# Side-chain recognition between a minibinder and aq_1176

The target is the uncharacterized protein aq_1176 from Aquifex aeolicus.

Target sequence: MATKAIPKEQWEKYFDNLSKNLPAVEVQLEVVDKEIGDQVEVEYSPLLGLSYDPKDDVFEIQFRETHDHLIYHPKEIYVEEEDGKITTIEVVDKEGTRYILRIKPAIPLPE

Starting binder sequence: GDEERERLIRAKMEELIERHKSANREEREEIKAEFKSFLLELFGAEEINAMRQFYQEFRFSVRQ

Structure prediction before any mutation:
């Protein structure tokens, strides 16, 4: 099990490549905020994609069955790997709020 | 069949891409939601790979 920080200059391509080859997976979105606490915002739901738009400085989590979730001004993105596959993605925004995306089943690394 | 569905999707996509060019932030979010709702009516859950492909193509087109 390894956790890797993805350099910001790589975010756009990293998530475009990951989403291009995305198998059928479900993602749970948990949000951890200093003021509001720990909440599961989205129970495991089918994922359409993940993207980072550098123009608007926004990370997008695209669900099939509910609204897309937008994380403005992400500061850090970490990917947790197990057996060469991604199990969890964590996005930390500039205010310190943590967005934890748990992926079921684990997905291949982007090429 | 699948050919007619793709034609409908391509026509809708072209319309929404054009509207997106002059949209403000709030309108852009509404346009994305409109396209996703359109695709949901055309694809069942078992067709998620096809739905994802069209949604991603749209998202890439409007981000450029």
């Amino acid at each position: 099990m390894a956790t890797k920080a993805i350099p910001k200059e790589q975010w756009e391509k990293y998530f475009d490549n990951l989403s291009k080859n995305l198998p059928a997976v479900e993602v749970q979105l948990e949000v951890v905020d200093k003021e509001i606490g720990d909440q599961v915002e989205v129970e495991y739901s089918p994922l359409l994609g993940l993207s980072y738009d550098p123009k608007d400085d926004v990370f997008e989590i695209q669900f099939r069955e509910t609204h897309d979730h937008l994380i403005y001004h992400p500061k850090e993105i970490y990917v947790e790997e197990e057996d060469g596959k991604i199990t969890t993605i964590e996005v930390v925004d500039k205010e310190g709020t943590r967005y934890i995306l748990r992926i079921k089943p684990a997905i291949p690394l982007p090429e | 069949g699948d050919e007619e569905r793709e034609r409908l999707i391509r026509a809708k996509m072209e319309e929404l891409i054009e509207r997106h060019k002059s949209a403000n932030r709030e309108e852009r979010e509404e346009i994305k939601a409109e396209f996703k709702s359109f695709l949901l009516e055309l694809f069942g859950a078992e067709e998620i790979n096809a739905m994802r492909q069209f949604y991603q193509e749209f998202r890439f087109s409007v981000r450029q």

Nothing here has been measured: all structures and effects on binding are computed predictions.

Trial 1. Asn49→Thr/Gln56→Ser alters binder helix 3, where Asn49 grazes target Leu22 and Ala24, and Gln56 hydrogen-bonds to target Gln62 and the Leu48 backbone. The variant's predicted affinity comes out far behind that of the parent sequence, the best design so far. Ser56 makes neither bond and is probably too short to fill the site, although Thr49 may share the blame.

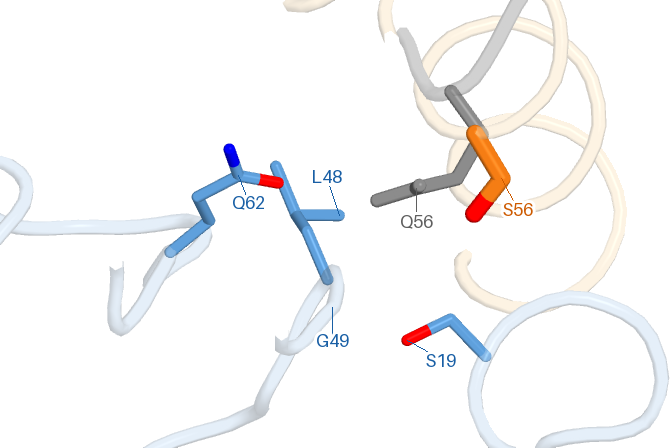
Gln56→Ser, with the old side chain gray, the new one orange, and target Ser19, Leu48, Gly49 and Gln62 blue. These views use one predicted model apiece and draw its polar contacts as dashes; the text counts only contacts that most of the models share.

Trial 2. Ala45→Asp/Gln56→Tyr/Arg59→Gln replaces a loop alanine that brushes target Arg64, the same hydrogen-bonding glutamine, and a helix 3 arginine paired with target Glu60. If these edits are made, the binder is expected to bind worse. Asp45 forms a salt bridge with target Arg64 but lies near Glu65, Tyr56 rests against target Asp16 and Lys20, and Gln59 hydrogen-bonds to target Gln62. Charge repulsion and lost packing by binder Ile48 may outweigh these gains.

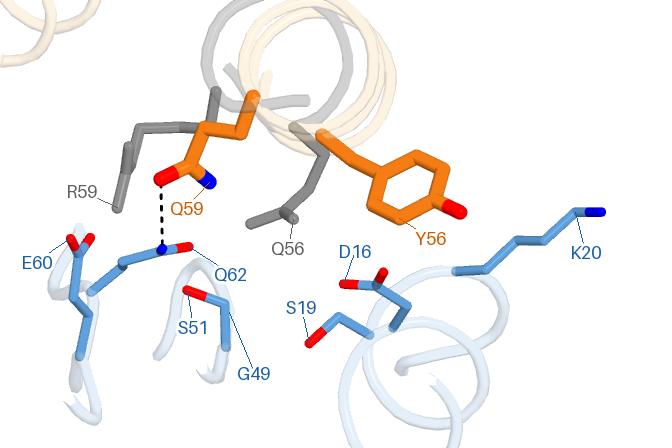
Gln56→Tyr/Arg59→Gln with target Asp16, Lys20, Glu60 and Gln62.

Trial 3. Arg52→Val replaces a helix 3 residue that lies against target Leu22 and Leu48 and hydrogen-bonds to their backbones and that of Pro23. The predicted outcome is a loss of binding. Valine still touches both leucines but has no side-chain hydrogen-bond donor, suggesting that this site rewards bonds to its backbone as well as nonpolar contact.

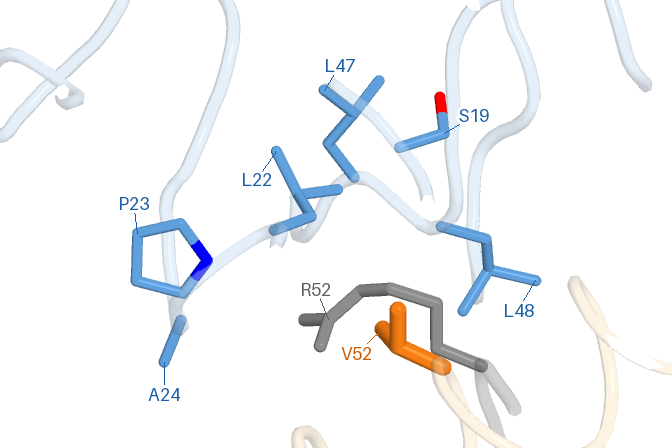
Arg52→Val beside target Leu22, Pro23 and Leu48.

Trial 4. Ala45→Leu/Gln56→Met revisits the loop alanine near target Arg64 and the glutamine bonded to target Leu48 and Gln62. The result is modelled as a tighter binder and becomes the parent sequence. Leu45 nestles against target Pro46 and Arg64, and Met56 against target Ser19 and Lys20. Added nonpolar contact plausibly repays the lost hydrogen bonds, with flexible methionine fitting better than short serine or bulky tyrosine, but neither edit is tested alone.

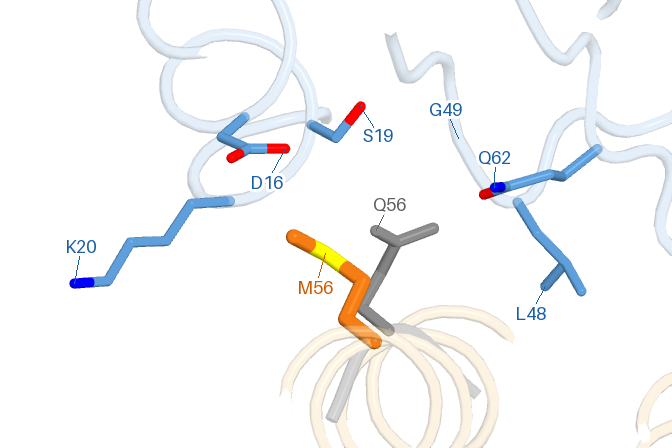
Gln56→Met among target Ser19, Lys20, Leu48 and Gln62.

Trial 5. Gly1→Ser/Arg59→Val changes the binder's first residue, which has no lasting target contact, and the arginine paired with target Glu60. Should the binder carry both, its computed affinity rises slightly, and both are kept. Ser1 stays free, Val59 only skims the target, and the backbone bond to target Arg64 passes from binder Phe43 to Leu45. The salt bridge appears dispensable, but the small gain has no clear source.

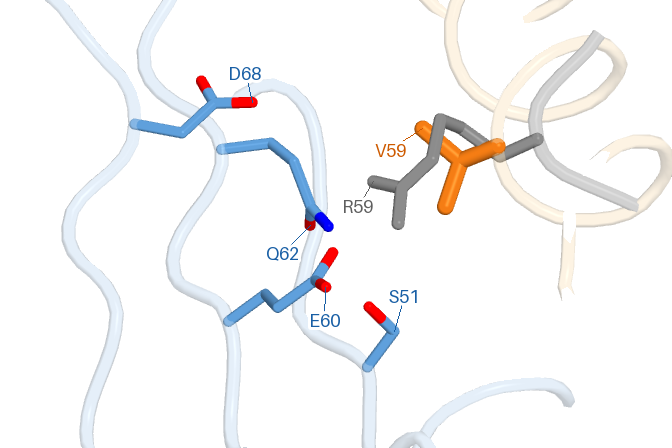
Arg59→Val near target Ser51, Glu60 and Gln62.

Trial 6. Arg25→Pro/Glu29→Gln alters helix 2, where Arg25 leans on target Tyr72 and Glu29 touches target Leu70 near the like-charged Asp68. Set against the parent sequence, predicted affinity comes out behind. Gln29 retains the leucine contact, Pro25 leaves the tyrosine, and binder Leu40 parts from target Arg64. The lost packing may cost more than removing the charge saves.

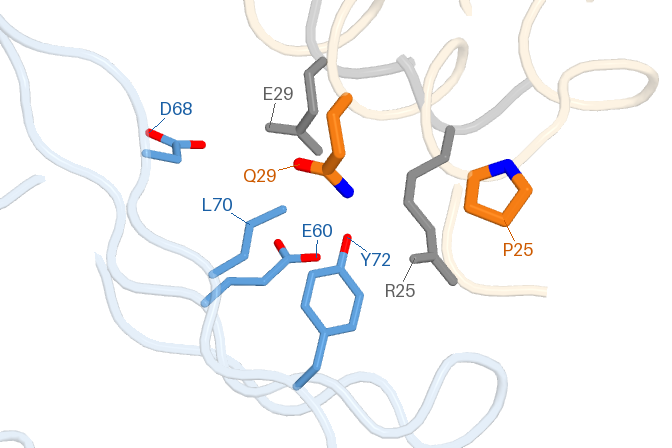
Arg25→Pro/Glu29→Gln with target Asp68, Leu70 and Tyr72.

Trial 7. Gly44→Pro changes a residue with no persistent target contact, in the loop between helices 2 and 3. If it is made, the binder is predicted to bind better, and the edit is carried forward. Proline itself only grazes target Arg64, but binder Phe43 takes back the backbone bond to that residue, Leu45 regains target Pro46, and Arg52 adds a bond to the target Leu47 backbone. Proline probably stiffens the loop in a shape that positions its neighbours well.

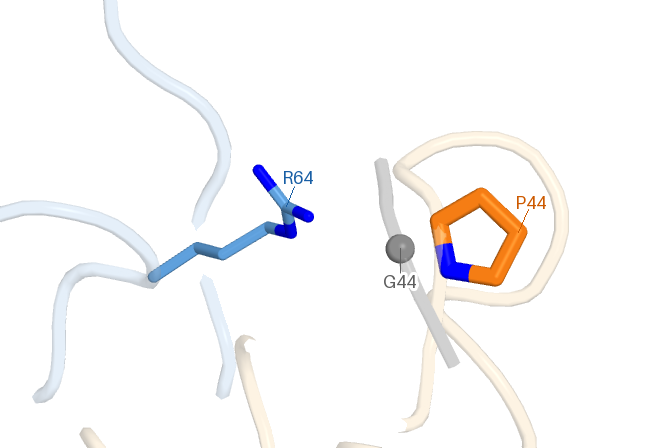
Gly44→Pro beside target Arg64.

Trial 8. Glu29→Gln/Lys36→Phe alters helix 2. Glu29 touches target Leu70, while Lys36 pairs with target Asp68 and hydrogen-bonds to the Phe63 and Thr66 backbones. The computed outcome is a large loss of binding. The binder cannot be placed reliably, so its new contacts are unknown. A phenyl ring offers neither charge nor hydrogen-bond donors, making position 36 the likelier cause, though Gln29 also appears in the weaker design of trial 6.

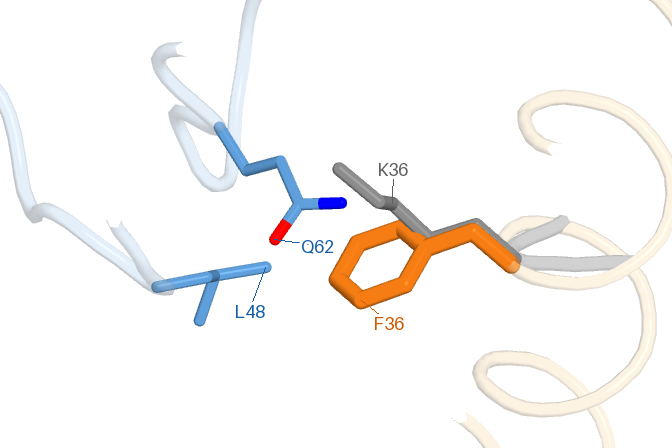
Lys36→Phe near target Leu48 and Gln62, with the old binder superimposed on the new pose.

Trial 9. Ile17→Lys/Glu29→Arg/Phe54→Tyr changes one residue in each helix, of which only Glu29 steadily touches the target, at Leu70. The resulting binder is predicted to be about as tight as the parent sequence, which is retained. Arg29 keeps that contact and hydrogen-bonds to target Tyr72, while Lys17 and Tyr54 stay clear. The new bond may simply replace one to water.

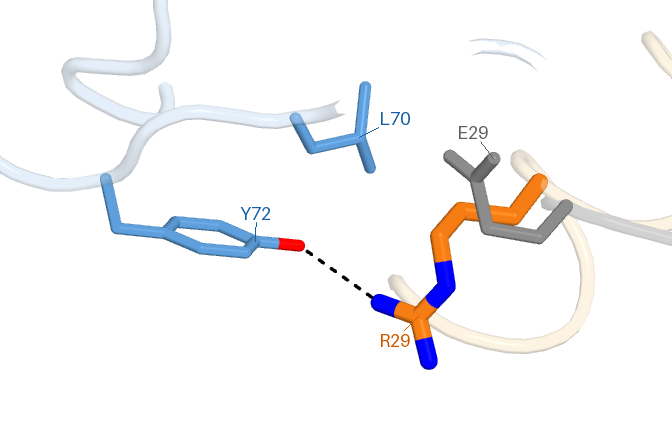
Glu29→Arg with target Leu70 and Tyr72.

Trial 10. Tyr55→Arg/Val59→His/Arg63→His alters helix 3 and the tail beyond it. Tyr55 lies on target Leu48 and Gln62 and hydrogen-bonds to Asp68, Val59 makes only glancing contact, and Arg63 forms salt bridges with target Glu12 and Asp16. Should the binder carry these edits, its affinity is expected to fall sharply. Arg55 bonds to target Gln62 and His59 to target Asp16, but the shorter, largely neutral His63 loses the salt bridges. Binder Arg52 also loses most of its bonds to the target backbone, so the damage is probably shared.

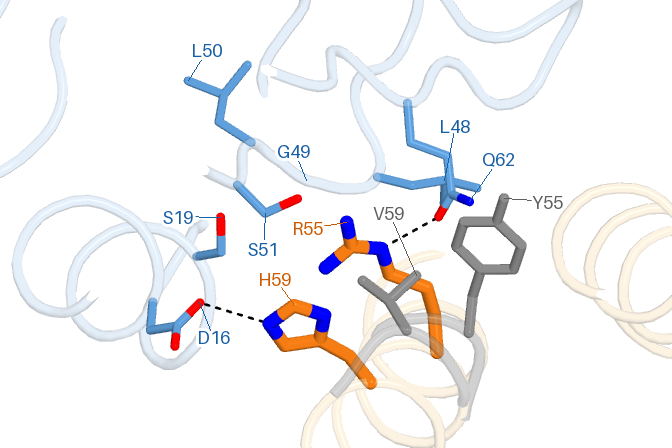
Tyr55→Arg/Val59→His among target Asp16, Leu48, Gly49 and Gln62.

Trial 11. Met51→Tyr/Arg52→Phe replaces the helix 3 methionine lying against target Leu48 and Arg64, and the arginine bonded to the target backbone. Predicted affinity comes out far behind that of the parent sequence. No trustworthy bound arrangement emerges. Like valine, phenylalanine cannot supply arginine's hydrogen bonds, and adjacent rings may also crowd the surface around target Leu48.

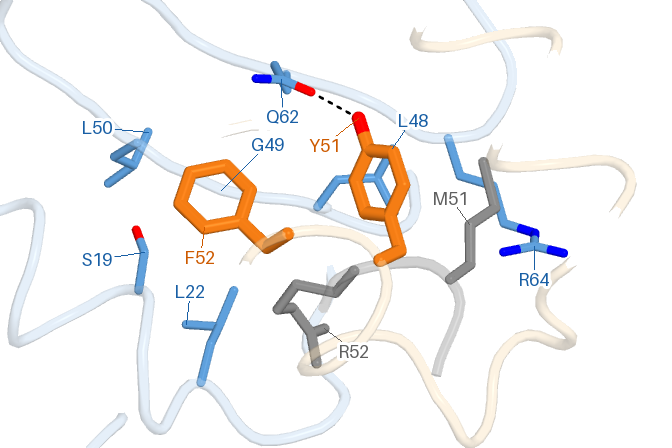
Met51→Tyr/Arg52→Phe near target Leu22, Leu48 and Arg64.

Trial 12. Glu3→Ala/Leu40→Glu changes a helix 1 residue outside the interface and a helix 2 leucine resting on target Arg64. If both are made, the binder is predicted to bind worse. Ala3 remains uninvolved, and Glu40 only brushes target Arg64 and Glu65, forming no salt bridge. As with Asp45 earlier, an acid seems to suit this arginine less well than a nonpolar side chain laid along its stem.

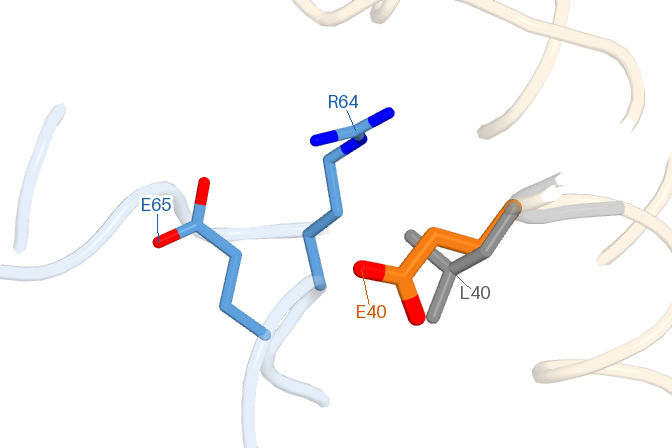
Leu40→Glu beside target Arg64 and Glu65.

Trial 13. Ile9→Ser/Arg25→Pro/Phe54→Tyr changes noncontacting residues in helices 1 and 3, along with the arginine leaning on target Tyr72. The predicted outcome is a slight gain in binding, and all three edits join the parent sequence. None of the new residues steadily touches the target, so contacts do not explain the gain. Pro25, part of the loss in trial 6, is evidently tolerated here.

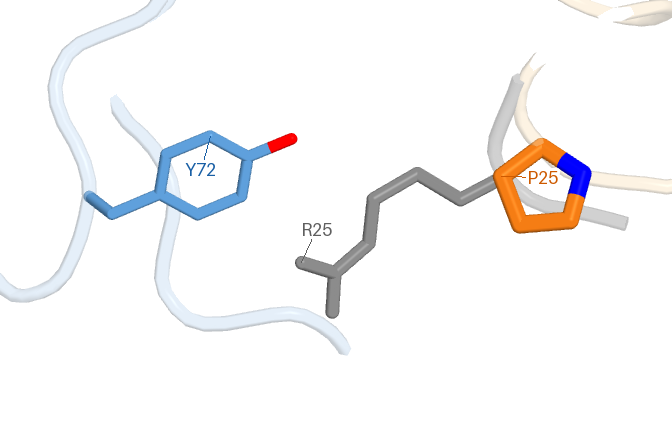
Arg25→Pro near target Tyr72.

Trial 14. Lys36→Trp/Met51→Trp replaces the lysine held by target Phe63, Thr66 and Asp68 and the methionine against target Leu48 and Arg64. The result is modelled as a far looser binder than the parent sequence. Its placement is too uncertain to assign contacts. Together with trials 8 and 11, this suggests that these positions suit slender, flexible chains better than rings, although neither is edited alone.

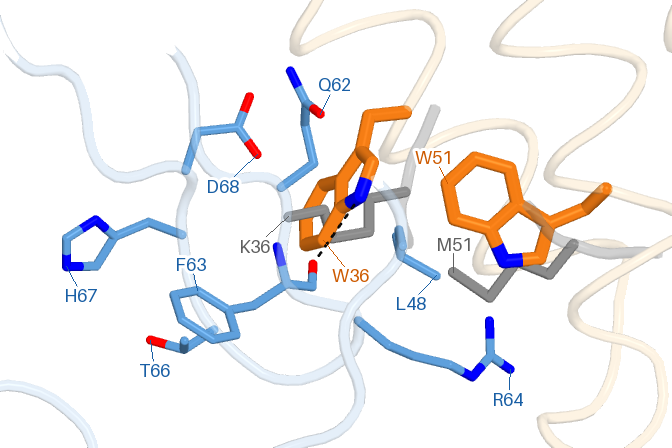
Lys36→Trp/Met51→Trp with target Leu48, Phe63, Arg64, Thr66 and Asp68.

Trial 15. Leu45→Tyr/Tyr55→Gln changes the loop leucine against target Pro46 and Arg64, and the tyrosine spanning target Leu48, Gln62 and Asp68. Should the binder carry both, its computed affinity falls steeply. Tyr45 keeps leucine's partners, whereas Gln55 scarcely reaches the target and loses the bond to Asp68. Binder Met56 also slips off target Leu48 and Gly49. Removing Tyr55, as trial 10 also does, is the likelier cause.

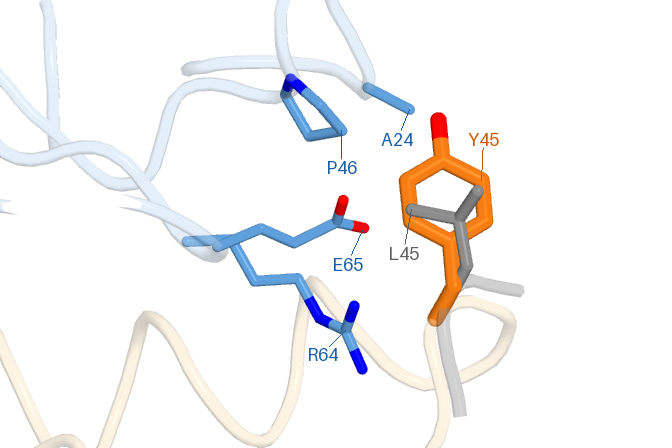
Leu45→Tyr beside target Pro46, Arg64 and Glu65.

The best design is that of trial 13, predicted to bind far better than the start. It carries Gly1→Ser/Ile9→Ser/Arg25→Pro/Gly44→Pro/Ala45→Leu/Phe54→Tyr/Gln56→Met/Arg59→Val.

Final binder sequence: SDEERERLSRAKMEELIERHKSANPEEREEIKAEFKSFLLELFPLEEINAMRQYYMEFVFSVRQ

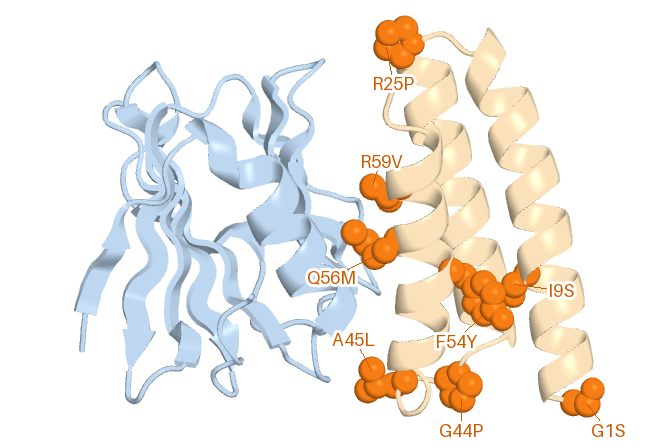
The final complex, with the target pale blue, the binder pale orange and side chains that differ from the start as orange spheres.

The predictions favor a binder that covers target Leu48 and Arg64 with nonpolar side chains, here Leu40, Leu45, Ile48, Met51 and Met56, with Pro44 probably steadying the loop. Around this patch they favor well-placed polar anchors. Binder Lys36 and Arg52 use long, positively charged chains to hydrogen-bond to the target backbone, Tyr55 combines ring packing with a bond to target Asp68, and Arg63 meets the acidic target residues Glu12 and Asp16.

They disfavor rings at binder positions 36, 51 and 52, valine at 52, acids at 40 and 45, serine or tyrosine at 56, and replacing Tyr55, though most of this evidence comes from combined edits. Peripheral polar contacts from positions 29 and 59 appear to count for less than keeping the anchors and packing closely between them.